A methionine sits in a loop of EthD, the ethyl tert-butyl ether degradation protein of Actinomycetes, and a helix of our 65-residue minibinder lies along it.

The target sequence: MILKPVGIYREMYRDKHGELPSLADSVTQQMLPDHAEIIGYLNNAPAGFDVMESVKHLFEEDRWIPGGSSLNSDGVWVWRQDSIEYLADQPLEIPADFVNHVRANDYTPPAVDEGDTFYDALLHYF

The starting binder: QSEDLLRRIMDKIVEIFKESGNPEDYELQFRSQTEFIKRRVEDDKIAKELVEEFRERLEEAKEEQ

Folding the sequences together gives this model.
Amino acid sequence: MILKPVGIYREMYRDKHGELPSLADSVTQQMLPDHAEIIGYLNNAPAGFDVMESVKHLFEEDRWIPGGSSLNSDGVWVWRQDSIEYLADQPLEIPADFVNHVRANDYTPPAVDEGDTFYDALLHYF
Amino acid sequence: QSEDLLRRIMDKIVEIFKESGNPEDYELQFRSQTEFIKRRVEDDKIAKELVEEFRERLEEAKEEQ
């Protein structure tokens, strides 16, 4: 099983995941018309794994995000807890197939079978 | 197999905490991981062994900071 990343950027990691997009290169001109609903989807997804690490904010000095490296998923896509903050606070490119997926689910994250293969796929994004 | 998965999760968490963990967060992580292990492991003896192993590895990581 492979989960697709949304809002996960290479700046969030030190020596791995160089294939991920850069947050700096993902800045765009406008938020989508349904931005608030998409953020709601990201906040309401029921599955994931909590990591009790406070992570430093990528560009705000002396700011820490509690549990920022925690992973969230709807069984197809994966994002971090700090991903939600960055996506909420500024216009960032969001993969079109993620947007289409969220709209097709009527902004309601589906239930996830949290078996071993699911958690093994989550481990890739630690 | 759940036990192998739990050890691989344990490896990743220890790695994160050695690199960037705040000593104040260790107790919260231990509690969270303990609950996760107990939900997934029905055998109480095996669950207790995994929890104790995790405690030891987190304490070692804390001391190395």
């Amino acid at each position: 099983m492979i989960l697709k990343p949304v809002g996960i950027y290479r700046e969030m990691y030190r020596d791995k995941h160089g294939e991920l997009p850069s947050l700096a290169d993902s800045v765009t001109q406008q938020m989508l018309p349904d931005h608030a609903e998409i953020i709601g989807y990201l906040n309401n997804a029921p599955a994931g794994f909590d990591v009790m690490e406070s992570v430093k904010h990528l560009f705000e000095e002396d700011r820490w995000i509690p549990g920022g490296s925690s992973l969230n998923s709807d069984g197809v896509w994966v994002w971090r807890q700090d991903s939600i903050e960055y996506l909420a606070d500024q216009p960032l490119e969001i993969p079109a197939d993620f947007v289409n997926h969220v709209r097709a689910n009527d902004y309601t994250p589906p239930a996830v079978d949290e078996g071993d293969t699911f958690y093994d796929a989550l481990l890739h994004y630690f | 197999q759940s036990e192998d998965l739990l050890r691989r999760i344990m490896d990743k968490i220890v790695e994160i905490f050695k690199e960037s963990g705040n000593p104040e967060d260790y107790e919260l992580q231990f509690r969270s991981q303990t609950e996760f292990i107990k939900r997934r492991v029905e055998d109480d003896k095996i669950a207790k062994e995994l929890v104790e192993e995790f405690r030891e590895r987190l304490e070692e990581a804390k001391e190395e900071q």

That methionine is target Met52, met by Asp25, Leu28, Gln29 and Ser32 of the binder's second helix. The first helix crosses a hydrophobic patch made of target Phe49, Tyr119, Leu123 and Phe126. All the structures and binding outcomes here are computed, and none comes from a measurement. Each mutant is built on, and compared with, the best design so far, called the reference.

What does Glu19Asp/Ser20Gln do? At the end of the binder's first helix, Glu19 only grazes target Arg14, while Ser20, in the following loop, hydrogen-bonds to target Glu53.

Prediction: The mutant is a poorer predicted binder. Asp19 forms a salt bridge with target Arg14, and Gln20 keeps the hydrogen bond to target Glu53 while also resting against it. These contacts look favorable and do not explain the loss.

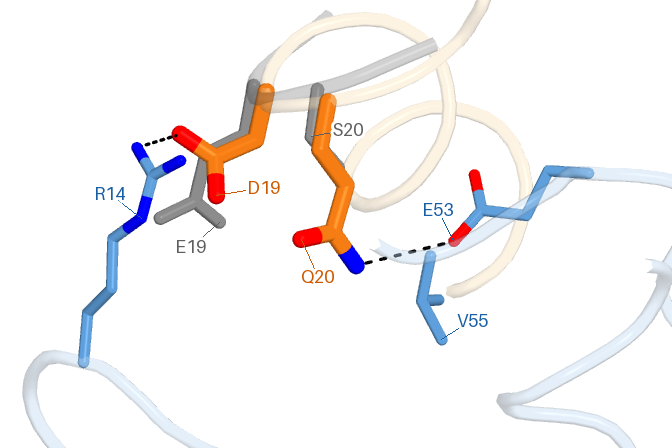
Glu19Asp/Ser20Gln, with old side chains in gray, new ones in orange, and target Arg14, Glu53 and Val55 in blue. Dashes in these pictures mark polar contacts in a single prediction; the description keeps to bonds found in a majority of the models.

How does Ser2Asn/Asp25Glu fare? Near the binder's N-terminus, Ser2 hydrogen-bonds to target Asp116 through both backbone and side chain. Binder Asp25 lies against target Met52.

Prediction: This pair makes a poorer predicted binder. Glu25 reaches target Glu53 and hydrogen-bonds to target Ser54, but Asn2 hardly meets target Asp116. The lost bonds may outweigh the new ones, though either replacement could be responsible.

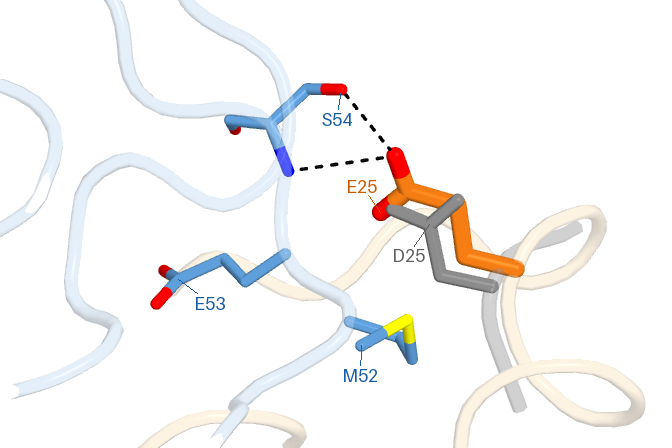
Asp25Glu beside target Met52, Glu53 and Ser54.

What about Asn22Gln? Asn22 sits in the loop between the binder's first two helices and makes no lasting contact with the target.

Prediction: It is a far better predicted binder and becomes the reference. Gln22 lies against target Trp64. Nearby, binder Phe17 now meets target Glu53, and binder Asp25 hydrogen-bonds to the backbone and side chain of target Ser54. One extra methylene probably lets the amide reach the indole ring and helps its neighbors settle.

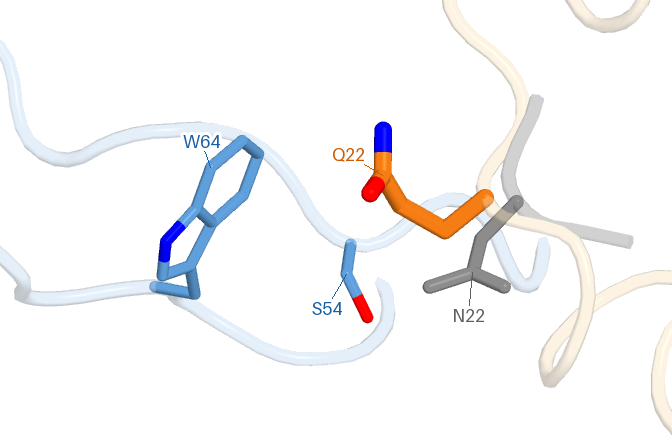
Asn22Gln with target Ser54 and Trp64.

Does Arg40Leu change anything? In the new reference, Arg40 of the binder's second helix leans on target Tyr119.

Prediction: The mutant is a comparable predicted binder, and the reference keeps Arg40. Leu40 has no persistent target contact, which suggests that the arginine's contact contributes little.

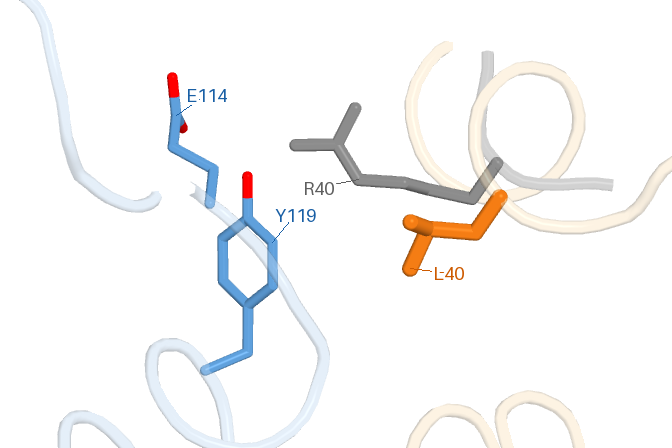
Arg40Leu near target Glu114 and Tyr119.

What happens with Asp25Phe? Binder Asp25 now touches target Met52 as well as bonding to the backbone and hydroxyl of target Ser54.

Prediction: A far poorer predicted binder results. Phe25 lies against target Met52 and Glu53 but cannot make the aspartate's hydrogen bonds. Contacts shift elsewhere too, with some gained and others lost, including a salt bridge from binder Glu19 to target Arg14. A bulky ring seems ill suited to this polar spot.

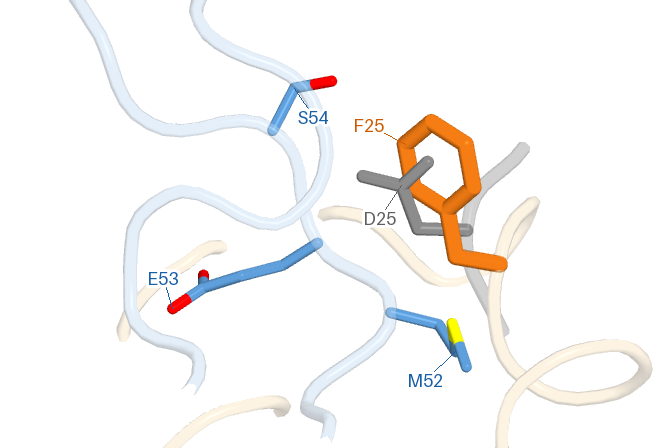
Asp25Phe alongside target Met52, Glu53 and Ser54.

And Asp25Glu by itself? This keeps the charge but lengthens the binder side chain that meets target Met52 and Ser54.

Prediction: It is a poorer predicted binder. Glu25 retains those contacts and adds one with target Glu53, yet binder Gln22 leaves target Trp64, and binder Arg8 and Glu19 lose contacts too. The longer side chain may keep its hydrogen bonds only by nudging the binder out of position.

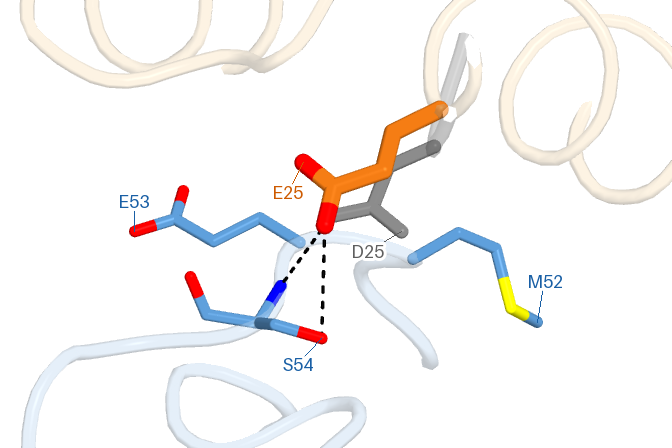
The single replacement Asp25Glu with target Met52, Glu53 and Ser54.

Where does Gln33Arg lead? Gln33, on the binder's second helix, just brushes target Phe49.

Prediction: The mutant is a far poorer predicted binder. Its placement on the target is too uncertain for contacts to be read. A charge beside the hydrophobic ring of target Phe49 could be costly, but that is an inference from chemistry alone.

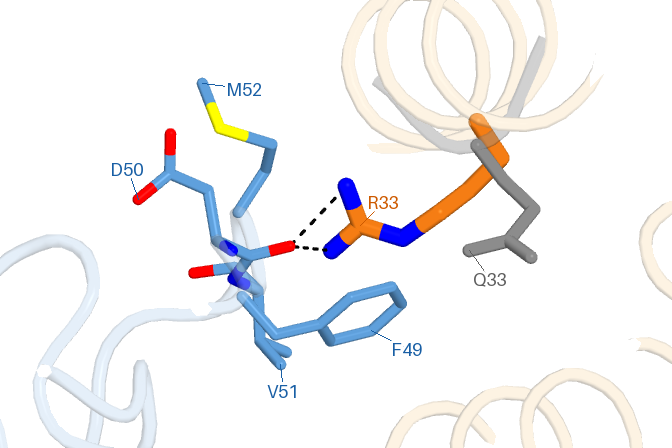
Gln33Arg with target Phe49, Asp50, Val51 and Met52.

What comes of Gln29Phe? Binder Gln29 rests against target Met52 and hydrogen-bonds to its backbone.

Prediction: This replacement gives a far poorer predicted binder. Phe29 touches target Met52 and Glu53, but the backbone bond is gone, and binder Arg8, Phe17 and Gln22 lose their contacts with target Leu123, Glu53 and Trp64, respectively. The amide likely aligns the helix with the target loop in a way a ring cannot.

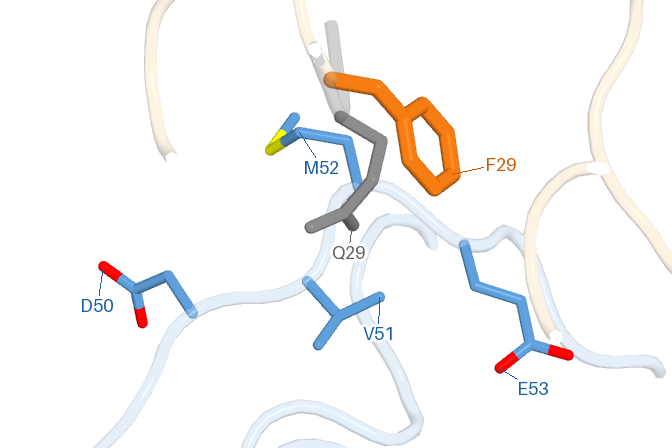
Gln29Phe next to target Asp50, Val51, Met52 and Glu53.

How does Ser2Tyr compare? In the reference, binder Ser2 hydrogen-bonds to target Asp116.

Prediction: It is a far poorer predicted binder. Tyr2 makes only glancing contact with target Asp116, as Asn2 does in the earlier pair. Tyrosine has a hydroxyl too, but presumably carries it too far from the backbone to stand in for serine's.

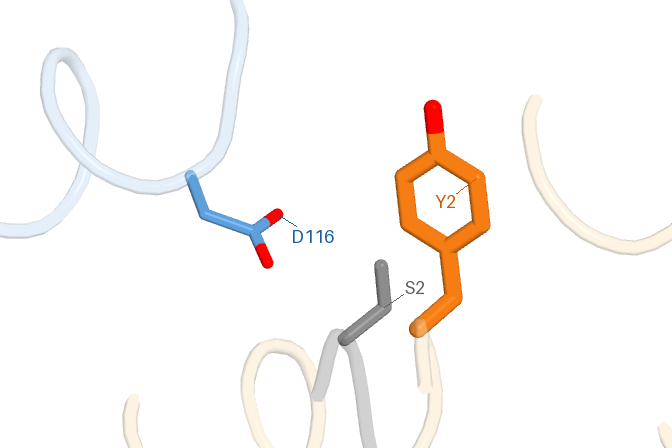
Ser2Tyr and target Asp116.

What is the effect of Ile9Leu? Ile9, on the binder's first helix, nestles against target Phe49 and Leu123.

Prediction: The mutant is a better predicted binder and takes over as the reference. Leu9 keeps the same partners, and binder Ile16 gains contact with target Val51. Moving the side chain's branch one carbon outward may improve the fit, and leucine generally favors helices more than isoleucine does.

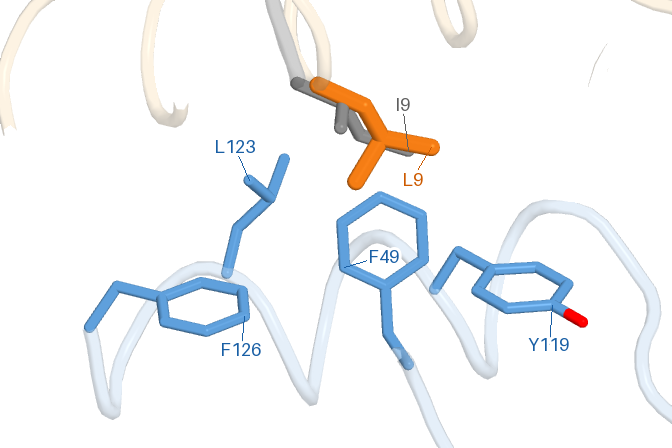
Ile9Leu among target Phe49, Tyr119, Leu123 and Phe126.

What does Leu6Ala/Asp25Tyr bring? Leu6, on the binder's first helix, has no stable target contact, while binder Asp25 still meets target Met52 and Ser54.

Prediction: Together they make a far poorer predicted binder. Ala6 also stays clear of the target. Tyr25 touches target Met52 and Glu53 and bonds to the side chain of target Ser54, but not to its backbone, and binder Gln22 loses target Trp64. Bulk at position 25 is a plausible cause, though Ala6 may contribute.

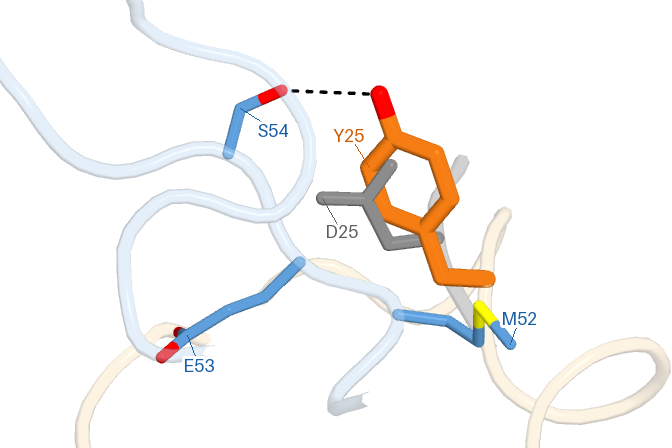
Asp25Tyr beside target Met52, Glu53 and Ser54.

How about Phe17Thr? Late in the binder's first helix, Phe17 lays its ring against target Met52 and Glu53.

Prediction: This is a far poorer predicted binder. Thr17 makes no sustained target contact, and although binder Leu5 and Ile13 gain contacts, binder Ile16 and Asp25 lose some. The ring probably fills space against the target loop and supports the side chains around it.

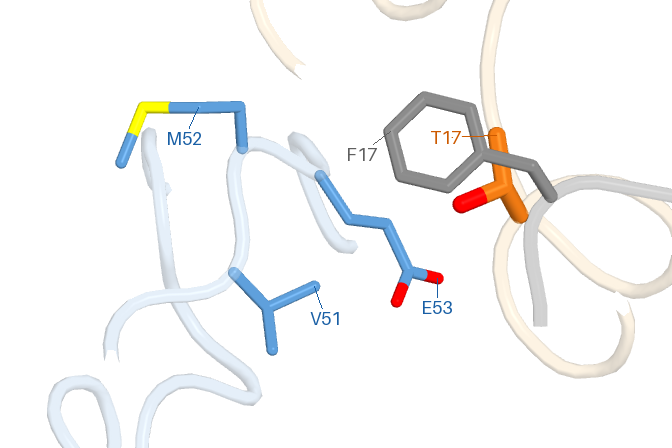
Phe17Thr with target Val51, Met52 and Glu53.

What follows from Phe36Ala? Phe36, on the binder's second helix, sits against target Phe49 and Tyr119.

Prediction: With alanine here, the design is a far poorer predicted binder. Ala36 holds on to neither aromatic partner, and its methyl group likely leaves a gap in the hydrophobic patch.

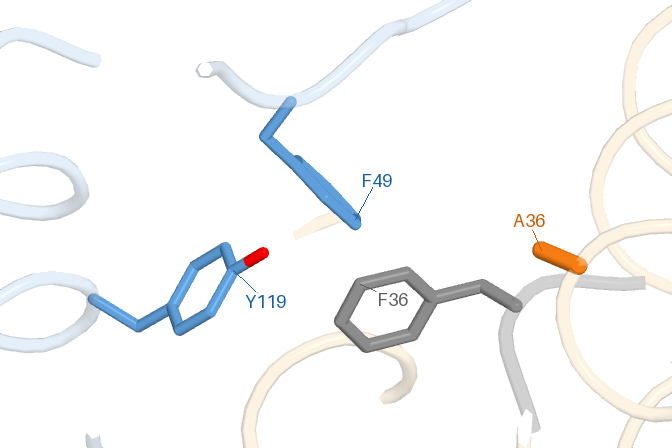
Phe36Ala with target Phe49 and Tyr119.

How does Phe17Arg/Asp25Gln turn out? Both original binder residues touch target Met52, with Phe17 also meeting target Glu53 and Asp25 bonding to target Ser54.

Prediction: The double mutant is a far poorer predicted binder. Arg17 hydrogen-bonds to the backbone of target Met52 in place of the ring's packing. Gln25 still touches that methionine but makes no bonds to target Ser54, and binder Gln22 shifts from target Trp64 to that serine. Either replacement could account for the loss.

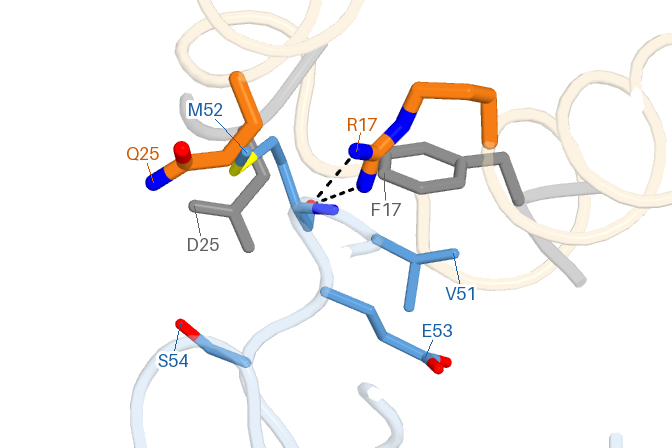
Phe17Arg/Asp25Gln near target Val51, Met52, Glu53 and Ser54.

What of Gln1Lys/Gln29Tyr? The binder's first residue skims target Asp116, and its Gln29 holds target Met52 by packing and by a bond to the backbone.

Prediction: The result is a far poorer predicted binder. Lys1 remains at the fringe of target Asp116. Tyr29 touches target Met52 without the hydrogen bond, and binder Gln22 parts from target Trp64. The resemblance to Gln29Phe points toward position 29, although this pair does not isolate it.

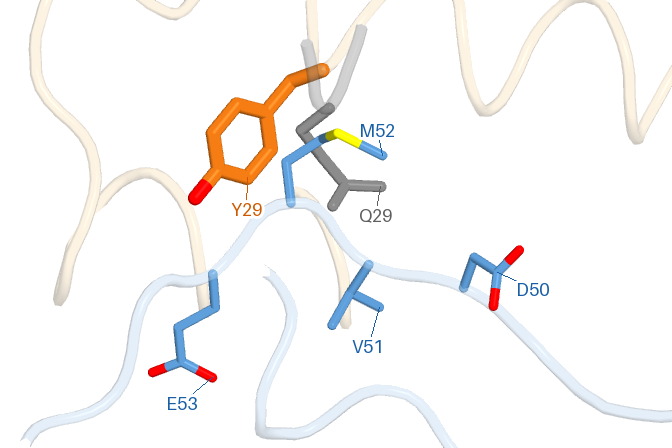
Gln29Tyr alongside target Asp50, Val51, Met52 and Glu53.

What happens with Ser32Asn/Gln33Phe? On the binder's second helix, Ser32 rests on target Met52, and Gln33 scarcely reaches target Phe49.

Prediction: This mutant is a better predicted binder and becomes the reference. Asn32 stays against target Met52, while Phe33 now packs against target Phe49. Extending the aromatic cluster is a likely reason, consistent with arginine's poor showing here, but the contributions of the two replacements cannot be separated.

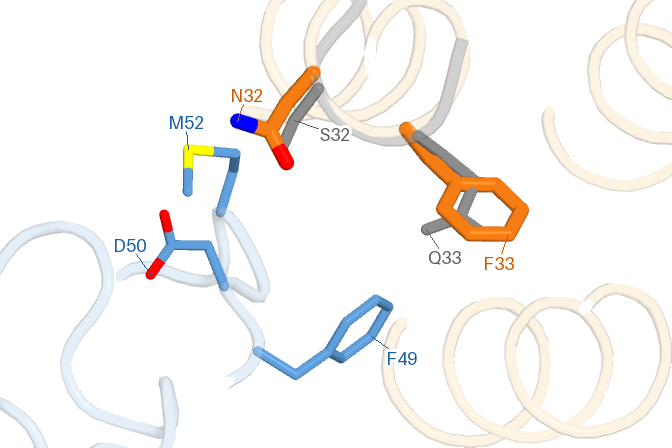
Ser32Asn/Gln33Phe with target Phe49, Asp50 and Met52.

The best design overall carries Ile9Leu/Asn22Gln/Ser32Asn/Gln33Phe. It is a far better predicted binder than the starting design, and its interface is modelled with confidence.

Its sequence: QSEDLLRRLMDKIVEIFKESGQPEDYELQFRNFTEFIKRRVEDDKIAKELVEEFRERLEEAKEEQ

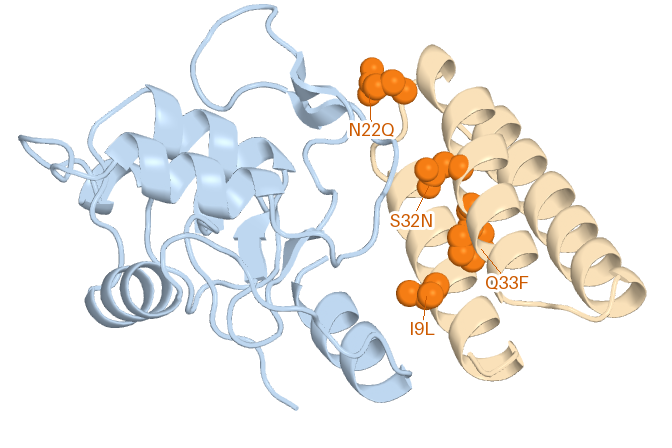
The whole final complex, with the target in pale blue, the binder in pale orange, and side chains that differ from the start as orange spheres.

So what does EthD want from a binder? Over the patch around target Phe49, Tyr119 and Leu123, the predictions favor hydrophobic side chains: leucine at binder position 9, phenylalanine at 36, and phenylalanine at 33, at least in the company of Asn32. Binder Arg40, by contrast, can give way to leucine with little predicted effect.

Along target Met52 to Ser54, they favor a mix of packing and closely fitted hydrogen bonds. Binder Phe17 supplies a ring, Gln29 an amide for the target backbone, and Asp25 a short carboxylate for the serine. Just beyond, a glutamine at binder position 22 reaches target Trp64, a contact that many of the poorer predicted binders lose. At the other end of the site, a small serine at binder position 2 suits target Asp116.

The predictions argue against shrinking binder Phe17 or Phe36, putting arginine at 33, lengthening Asp25, or swapping the hydrogen-bonding side chains at 2, 25 and 29 for aromatic rings. They favor added bulk where it meets an unused hydrophobic surface and leaves those hydrogen bonds in place.